User: The target is a DUF2188 domain-containing protein from Acidobacteriota: MRADRVEISWDAGKSNWLLRIESGEEVIRRHCKIPKDADEQTLRSAAQKTIQDEGYEPDVPELSIRR
The starting binder is a nanobody: QVQLQESGGGLVQAGGSLRLSCAASGGTDILDVMAWFRQAPGKAREFAAGIDLYDGSTDYEDSVKGRFTISRDNAKNTMYLQMNSLKPEDTAVYYCAASRRYSRLRLRLEDRYAYWGKGTQVTVSS

A model of the two together, with the target as the first chain:
């Protein structure tokens, strides 16, 4: 199963990052406890780990980061 | 492992109110959506109400809309169903259900929910 879209965005209400993984009409959402000022590599590593843990194929060609 | 436990069922007169609770435990941070299903005697188990755990949006089966309110605790991990203006046709076993995945087109479908409680009986007398 391949993720069609992966986005990570800051959720100010929860003071953490919200990761969205879309595949077809399904979505999974996960909060990641990572500092707001974390660099892009840190965010990409967290997204990759979640993608792997949920059984998606490991590549993340379209990670969208919204601060 | 995720576990769901319903409570708050019972016998109530028509026109009355009842509040169901669903306590979730065991790794609940992976839950994406929760819902109430109900199974009336001799009928299939059917969707009653659902709530998106990330944005708080709700969905209701038409026959309960305006009478039932689904909500969750600010502290998380507990979902509620406030049932007002109860009718004898609301008599059913009510099940709490949860899913790790959100599917807009299939939110009301029973097979989208991986975790289920044991159910709580609601009986509405005339």
């Amino acid at each position: 199963m391949r993720a069609d879209r992966v986005e990570i965005s800051w959720d100010a209400g929860k003071s953490n990052w919200l990761l969205r993984i879309e595949s077809g009409e399904e979505v999974i959402r996960r909060h990641c406890k990572i500092p707001k000022d974390a660099d892009e590599q840190t965010l990409r590593s967290a997204a990759q780990k979640t993608i792997q843990d949920e059984g998606y194929e490991p590549d993340v060609p379209e990670l969208s980061i919204r601060r | 492992q995720v576990q769901l436990q319903e409570s708050g069922g019972g016998l109530v007169q028509a026109g009355g109110s009842l509040r169901l609770s669903c306590a979730a435990s065991g790794g609940t941070d992976i839950l994406d959506v929760m819902a109430w299903f109900r199974q009336a005697p001799g009928k299939a188990r059917e969707f009653a109400a659902g709530i998106d755990l990330y944005d708080g949006s709700t969905d209701y089966e038409d026959s309960v809309k305006g009478r039932f309110t689904i909500s969750r605790d600010n502290a998380k991990n507990t979902m509620y169903l406030q049932m007002n203006s109860l009718k004898p046709e609301d008599t059913a076993v009510y099940y709490c259900a949860a899913s790790r995945r959100y599917s807009r087109l299939r939110l009301r479908l029973e097979d989208r929910y991986a975790y289920w409680g044991k159910g709580t009986q609601v009986t509405v007398s005339s």
How does it sit on the target?

Reply: All structures and binding outcomes here are computational estimates, with nothing measured. Numbering runs sequentially along each chain.

The binder lies along the target's stretch from E25 to H31. D32 in CDR1 and D52 in CDR2 form salt bridges with target R29, while Y54 in CDR2 rests against target L18, R29 and H31. In CDR3, Y102 pairs its backbone with target V27, and R100, R101, R106 and R112 meet the target's acidic E25, E26 and E54.

User: In what direction, if any, would Y54->P move binding?

Reply: Downward, by prediction. The tyrosine covers target L18, R29 and H31 and hydrogen bonds to the R29 backbone. Proline has neither its reach nor its hydroxyl, which may explain the drop, though the variant cannot be placed reliably.

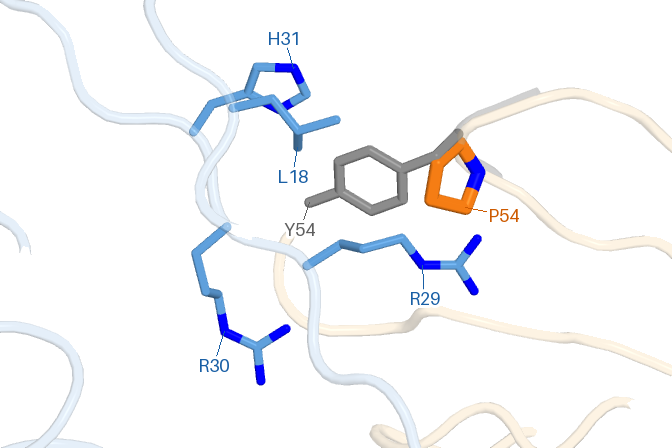
Y54->P near target L18, R29 and H31, with old side chains gray, new ones orange and target residues blue. Dashes in these pictures mark polar contacts in a single prediction; the text counts only contacts that most of the models share.

User: Will R100->F/Y102->F/S103->N let the binder engage the target more strongly?

Reply: No, less strongly, the model suggests. Phenylalanine cannot keep R100's salt bridge to target E54, and asparagine may disturb S103's hydrogen bond to target E25. The pose is uncertain, and no single edit can be blamed.

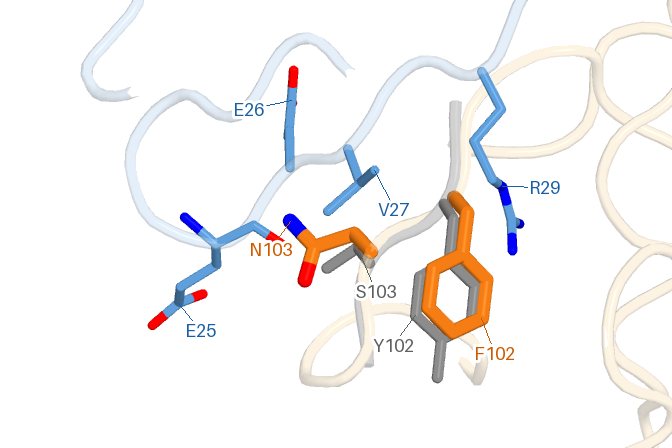
Y102->F and S103->N with target E25, E26, V27 and R29.

User: Imagine a version differing only by Y54->R/S103->D/R112->N. How would its affinity compare?

Reply: Predicted affinity is far lower. No dependable pose emerges, but the charges look unhelpful: arginine arrives near target R29, aspartate near target E25, and the binder loses the charge with which R112 pairs with target E25 and E26.

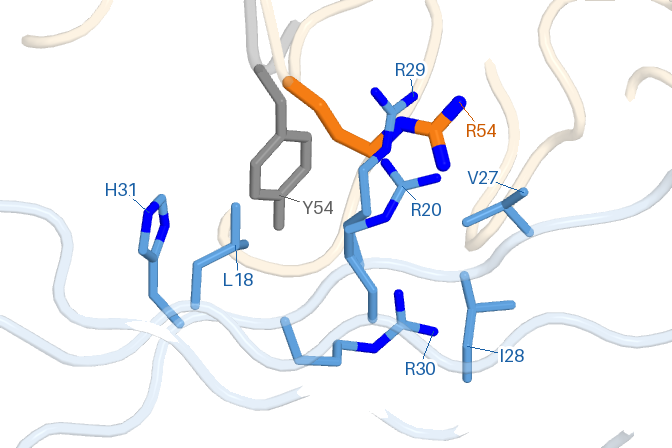
Y54->R laid onto the earlier design's pose, with target L18, R20, R29 and H31.

User: Should Y54->D/Y102->I/S103->N be avoided?

Reply: Yes, computed binding drops. The binder gives up both aromatic rings that lie against target R29. Lost packing is a plausible cause, though the new contacts are unresolved and S103 changes too.

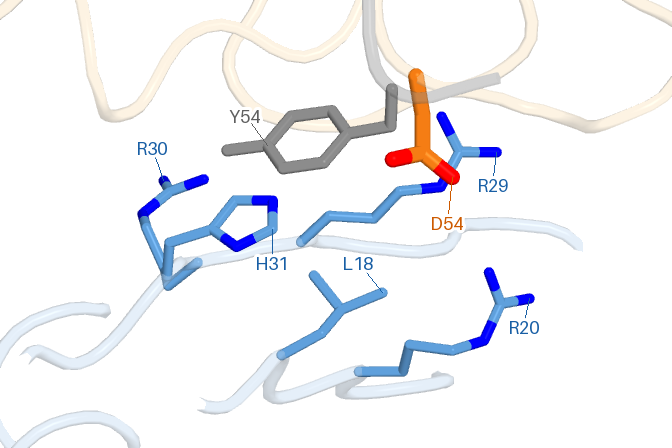
Y54->D with target L18, R20, R29 and H31.

User: Tell me whether I30->Q/R100->K/R106->Q affects binding.

Reply: It seems to: predicted binding weakens. Binder I30 only grazes target R30, and lysine keeps R100's charge, but glutamine cannot preserve R106's salt bridge to target E25. That loss might matter, although the model settles on no clear pose.

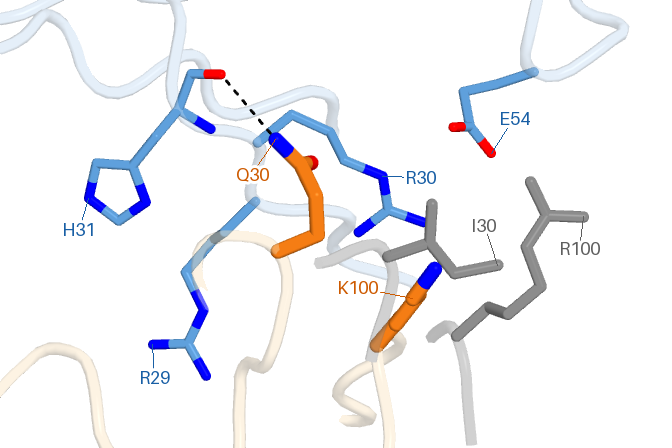
R100->K and I30->Q with target R29, R30, H31 and E54.

User: Which way, if any, would L105->K move binding?

Reply: Upward, in the prediction, making this the best design so far. Both leucine and lysine lie against target E25. No new salt bridge appears, so the gain may reflect a general attraction between lysine and this acidic patch.

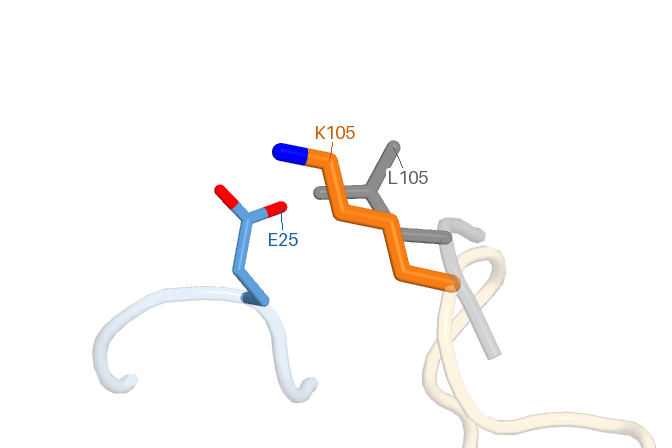
L105->K beside target E25.

User: With K105 in place, will D32->E let the binder engage more strongly?

Reply: No, far less strongly, as modelled. D32 fits against target R29 with a salt bridge and a hydrogen bond to its backbone. Glutamate keeps the charge but adds a carbon, which this arrangement may not accommodate; the variant finds no convincing placement.

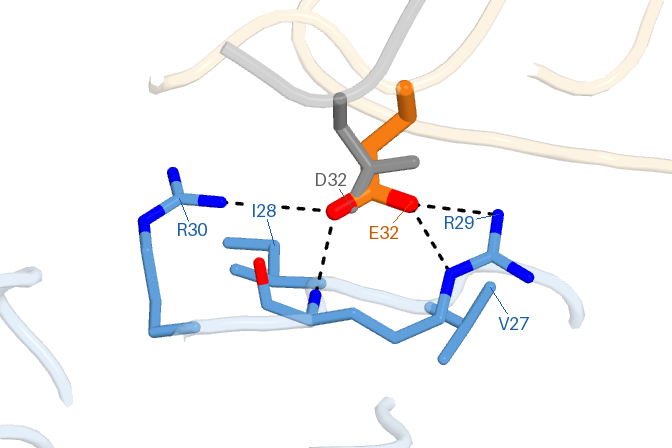
D32->E with target V27, I28, R29 and R30.

User: Imagine the best design so far with D32->E/Y102->F/R104->K. How would affinity compare?

Reply: It is expected to be far lower, with the pose unresolved. R104 only brushes target E25, and phenylalanine retains Y102's ring. Since D32->E alone causes a large drop on this background, disturbing the fit to target R29 is the likeliest reason.

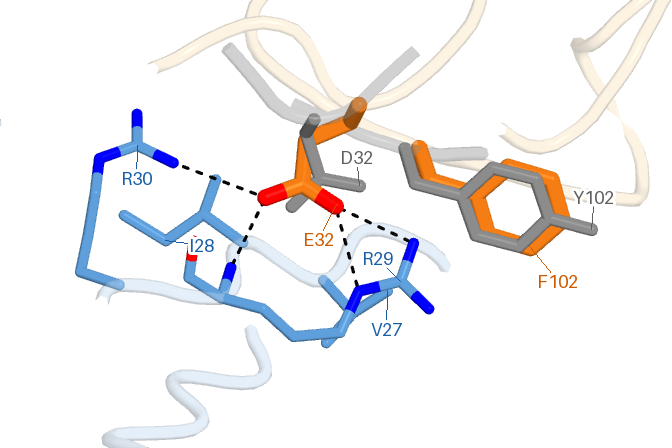
D32->E and Y102->F with target V27, I28, R29 and R30.

User: Should I30->D/D32->E/Y102->F be avoided?

Reply: On this background, yes: predicted binding falls. In the best design so far, binder I30 touches target R30 and hydrogen bonds to it through its backbone, while D32 holds target R29. Both positions change, and no trustworthy pose shows what replaces those contacts.

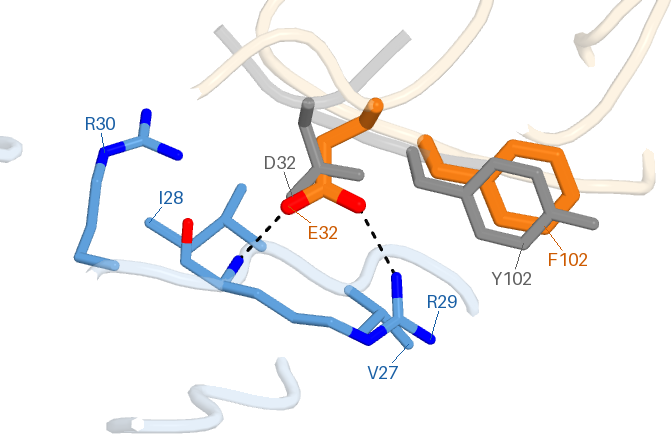
D32->E and Y102->F beside the target strand from V27 to R30.

User: Tell me whether Y102->F alone affects binding.

Reply: It doesn't appear to in the prediction, and the edit is not kept. Phenylalanine preserves the backbone pairing with target V27 and the packing against V27 and R29, so the hydroxyl seems dispensable. Elsewhere, binder D32 gains a salt bridge to target R30, and binder R101 trades a hydrogen bond to target Y56 for a salt bridge to E54.

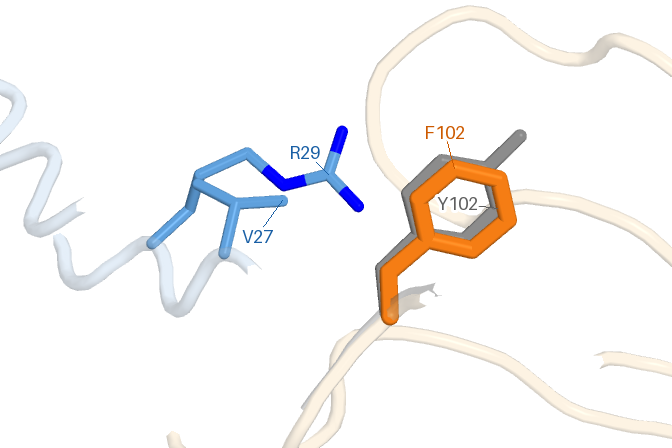
Y102->F with target V27 and R29.

User: In what direction would Y102->F/R104->K/R112->Y move binding?

Reply: Upward, as computed, and all three edits carry forward. F102 keeps the tyrosine's contacts, K104 makes no lasting contact, and Y112 hydrogen bonds to target E26 where arginine forms a salt bridge. Y102->F alone is neutral, suggesting that the other edits contribute, but the contacts do not explain how.

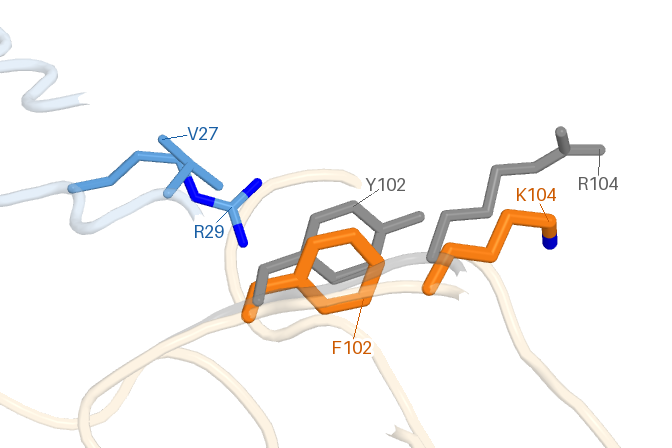
Y102->F and R104->K with target V27 and R29.

User: Will adding I30->D/D32->E/A114->D let the binder engage more strongly?

Reply: Yes, by prediction, and this becomes the best design so far. The pose shifts. Binder E32 keeps the salt bridge to target R29, lies against R30 and reaches H31, hydrogen bonding to its side chain and backbone. Binder D30 and D114 make no persistent contact.

Binder F102 now pairs its backbone with target R29, S103 hydrogen bonds to target E26, and binder D29 forms a salt bridge with target K33. Binder R100 and R101 lose their salt bridges to target E54 and E26, respectively. Glutamate's length seems to suit this new alignment, so its earlier setbacks apparently depend on the surrounding sequence.

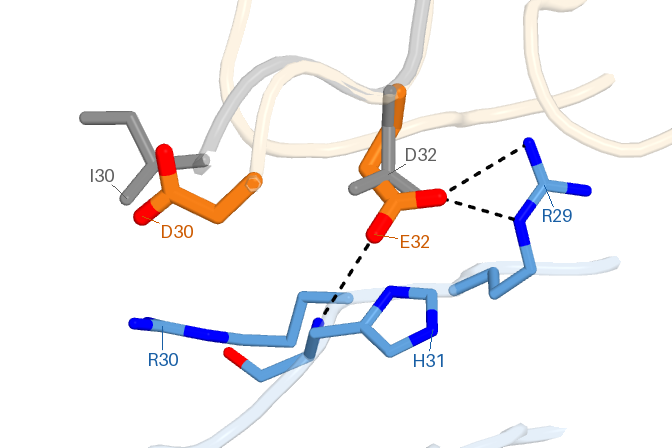
D32->E and I30->D with target R29, R30 and H31, the old binder laid onto the new pose.

User: Imagine that design differing only by S103->N. How would its affinity compare?

Reply: Far lower, according to the model. Serine hydrogen bonds to target E26, whereas asparagine merely leans on E25. The pose moves, costing binder D29 its salt bridge to target K33 and binder E32 its backbone hydrogen bond to target R29. A small hydroxyl side chain probably helps hold the alignment.

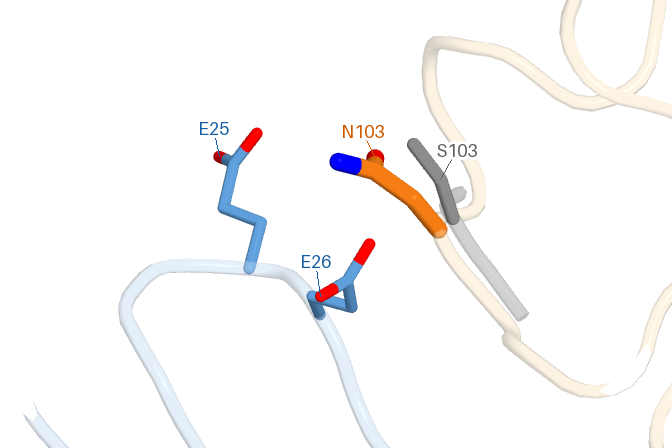
S103->N with target E25 and E26, the old binder laid onto the new pose.

User: Should D52->K/F102->Y/K105->R be avoided?

Reply: Yes, predicted binding drops sharply. K52 loses the aspartate's salt bridge to target R29 and brings a like charge instead. The pose shifts, with Y102 pairing with target V27 rather than R29. R105 gains a salt bridge to target E25 but leaves E26. The charge reversal is a natural suspect, though it is not isolated.

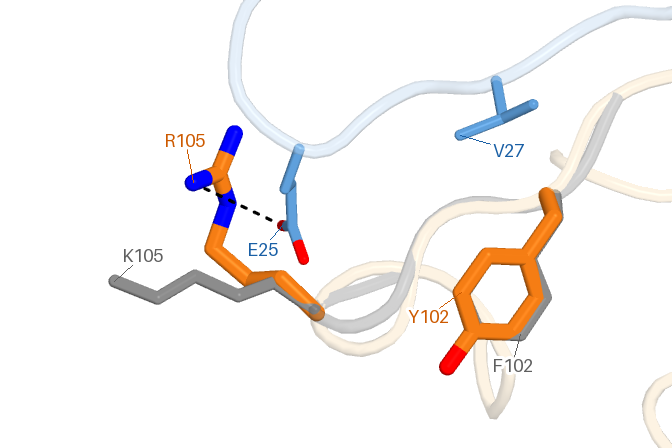
F102->Y and K105->R with target E25 and V27, the old binder laid onto the new pose.

User: Tell me whether R100->T/L107->R/Y112->R affects binding.

Reply: It seems to: predicted binding improves greatly, giving a new best design so far. In this pose Y112 hydrogen bonds to target E54, and restoring arginine makes that a salt bridge. T100, like the arginine, only skims target R29 and R30, but removes a positive charge beside them. R107 has no stable contact. Better charge matching may explain the gain, though the edits' shares are unknown.

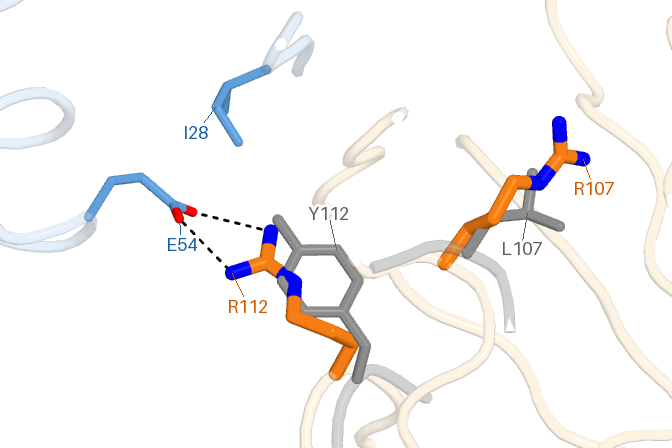
Y112->R and L107->R with target I28 and E54.

User: From there, which way would Y54->F/S103->K/R106->M move binding?

Reply: Steeply downward, in the prediction. Methionine cannot keep R106's salt bridges to target E26 and E54, and a long lysine replaces the serine that bonds to E26. Binder position 54 keeps its ring, but with the pose in doubt and three edits together, the value of its hydroxyl remains unknown.

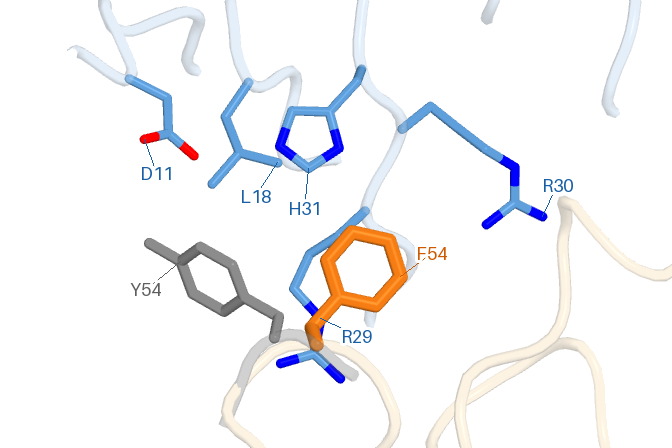
Y54->F with target D11, L18, R29 and H31.

User: Will L31->M/Y54->H/R106->S let the binder engage more strongly?

Reply: No, modelled binding is far weaker. Binder H54 touches and hydrogen bonds to target R29 but loses the tyrosine's packing against L18 and H31. S106 gives up the salt bridges to target E26 and E54, and binder position 31 makes no regular contact either way. Binder E32 also loses hydrogen bonds involving target R29 and H31. Losses in several loops probably add up.

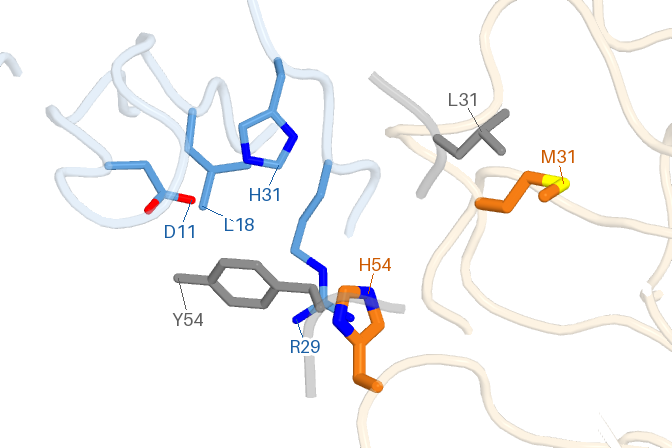
Y54->H and L31->M with target D11, L18, R29 and H31.

User: Which design is best overall?

Reply: The one carrying I30->D/D32->E/R100->T/Y102->F/R104->K/L105->K/L107->R/A114->D, with position 112 back to arginine. Its interface is confidently modelled, and it is predicted to bind far better than the start.

Its sequence is: QVQLQESGGGLVQAGGSLRLSCAASGGTDDLEVMAWFRQAPGKAREFAAGIDLYDGSTDYEDSVKGRFTISRDNAKNTMYLQMNSLKPEDTAVYYCAASTRFSKKRRRLEDRYDYWGKGTQVTVSS

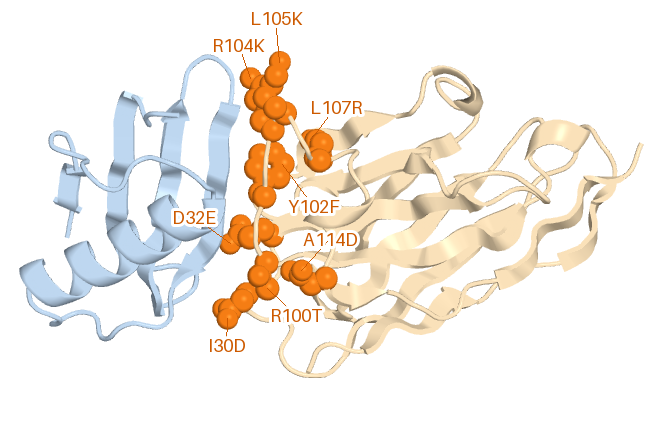
The final complex, with the target pale blue, the binder pale orange and side chains that differ from the start as orange spheres.

User: What does this target want from a binder?

Reply: The predictions favor acidic and aromatic side chains around target R29. Binder E32 and D52 pair with its charge, Y54 covers it along with target L18 and H31, and F102 lies against it. The backbones of binder F102 and K104 pair with target R29 and V27, respectively.

For the target's acidic patch, they favor positive CDR3 residues: K105 at target E25, R106 at E26 and E54, and R101 and R112 at E54. Binder position 103 appears to need a small hydrogen-bonding serine facing target E26.

They argue against enlarging S103 and, less firmly because those edits mostly come in groups, against replacing Y54, neutralizing R106 or placing positive charge near target R29. Even a conservative swap needs judging in context: at binder position 32, aspartate is favored in the original pose, and glutamate appears to fit only in the shifted one.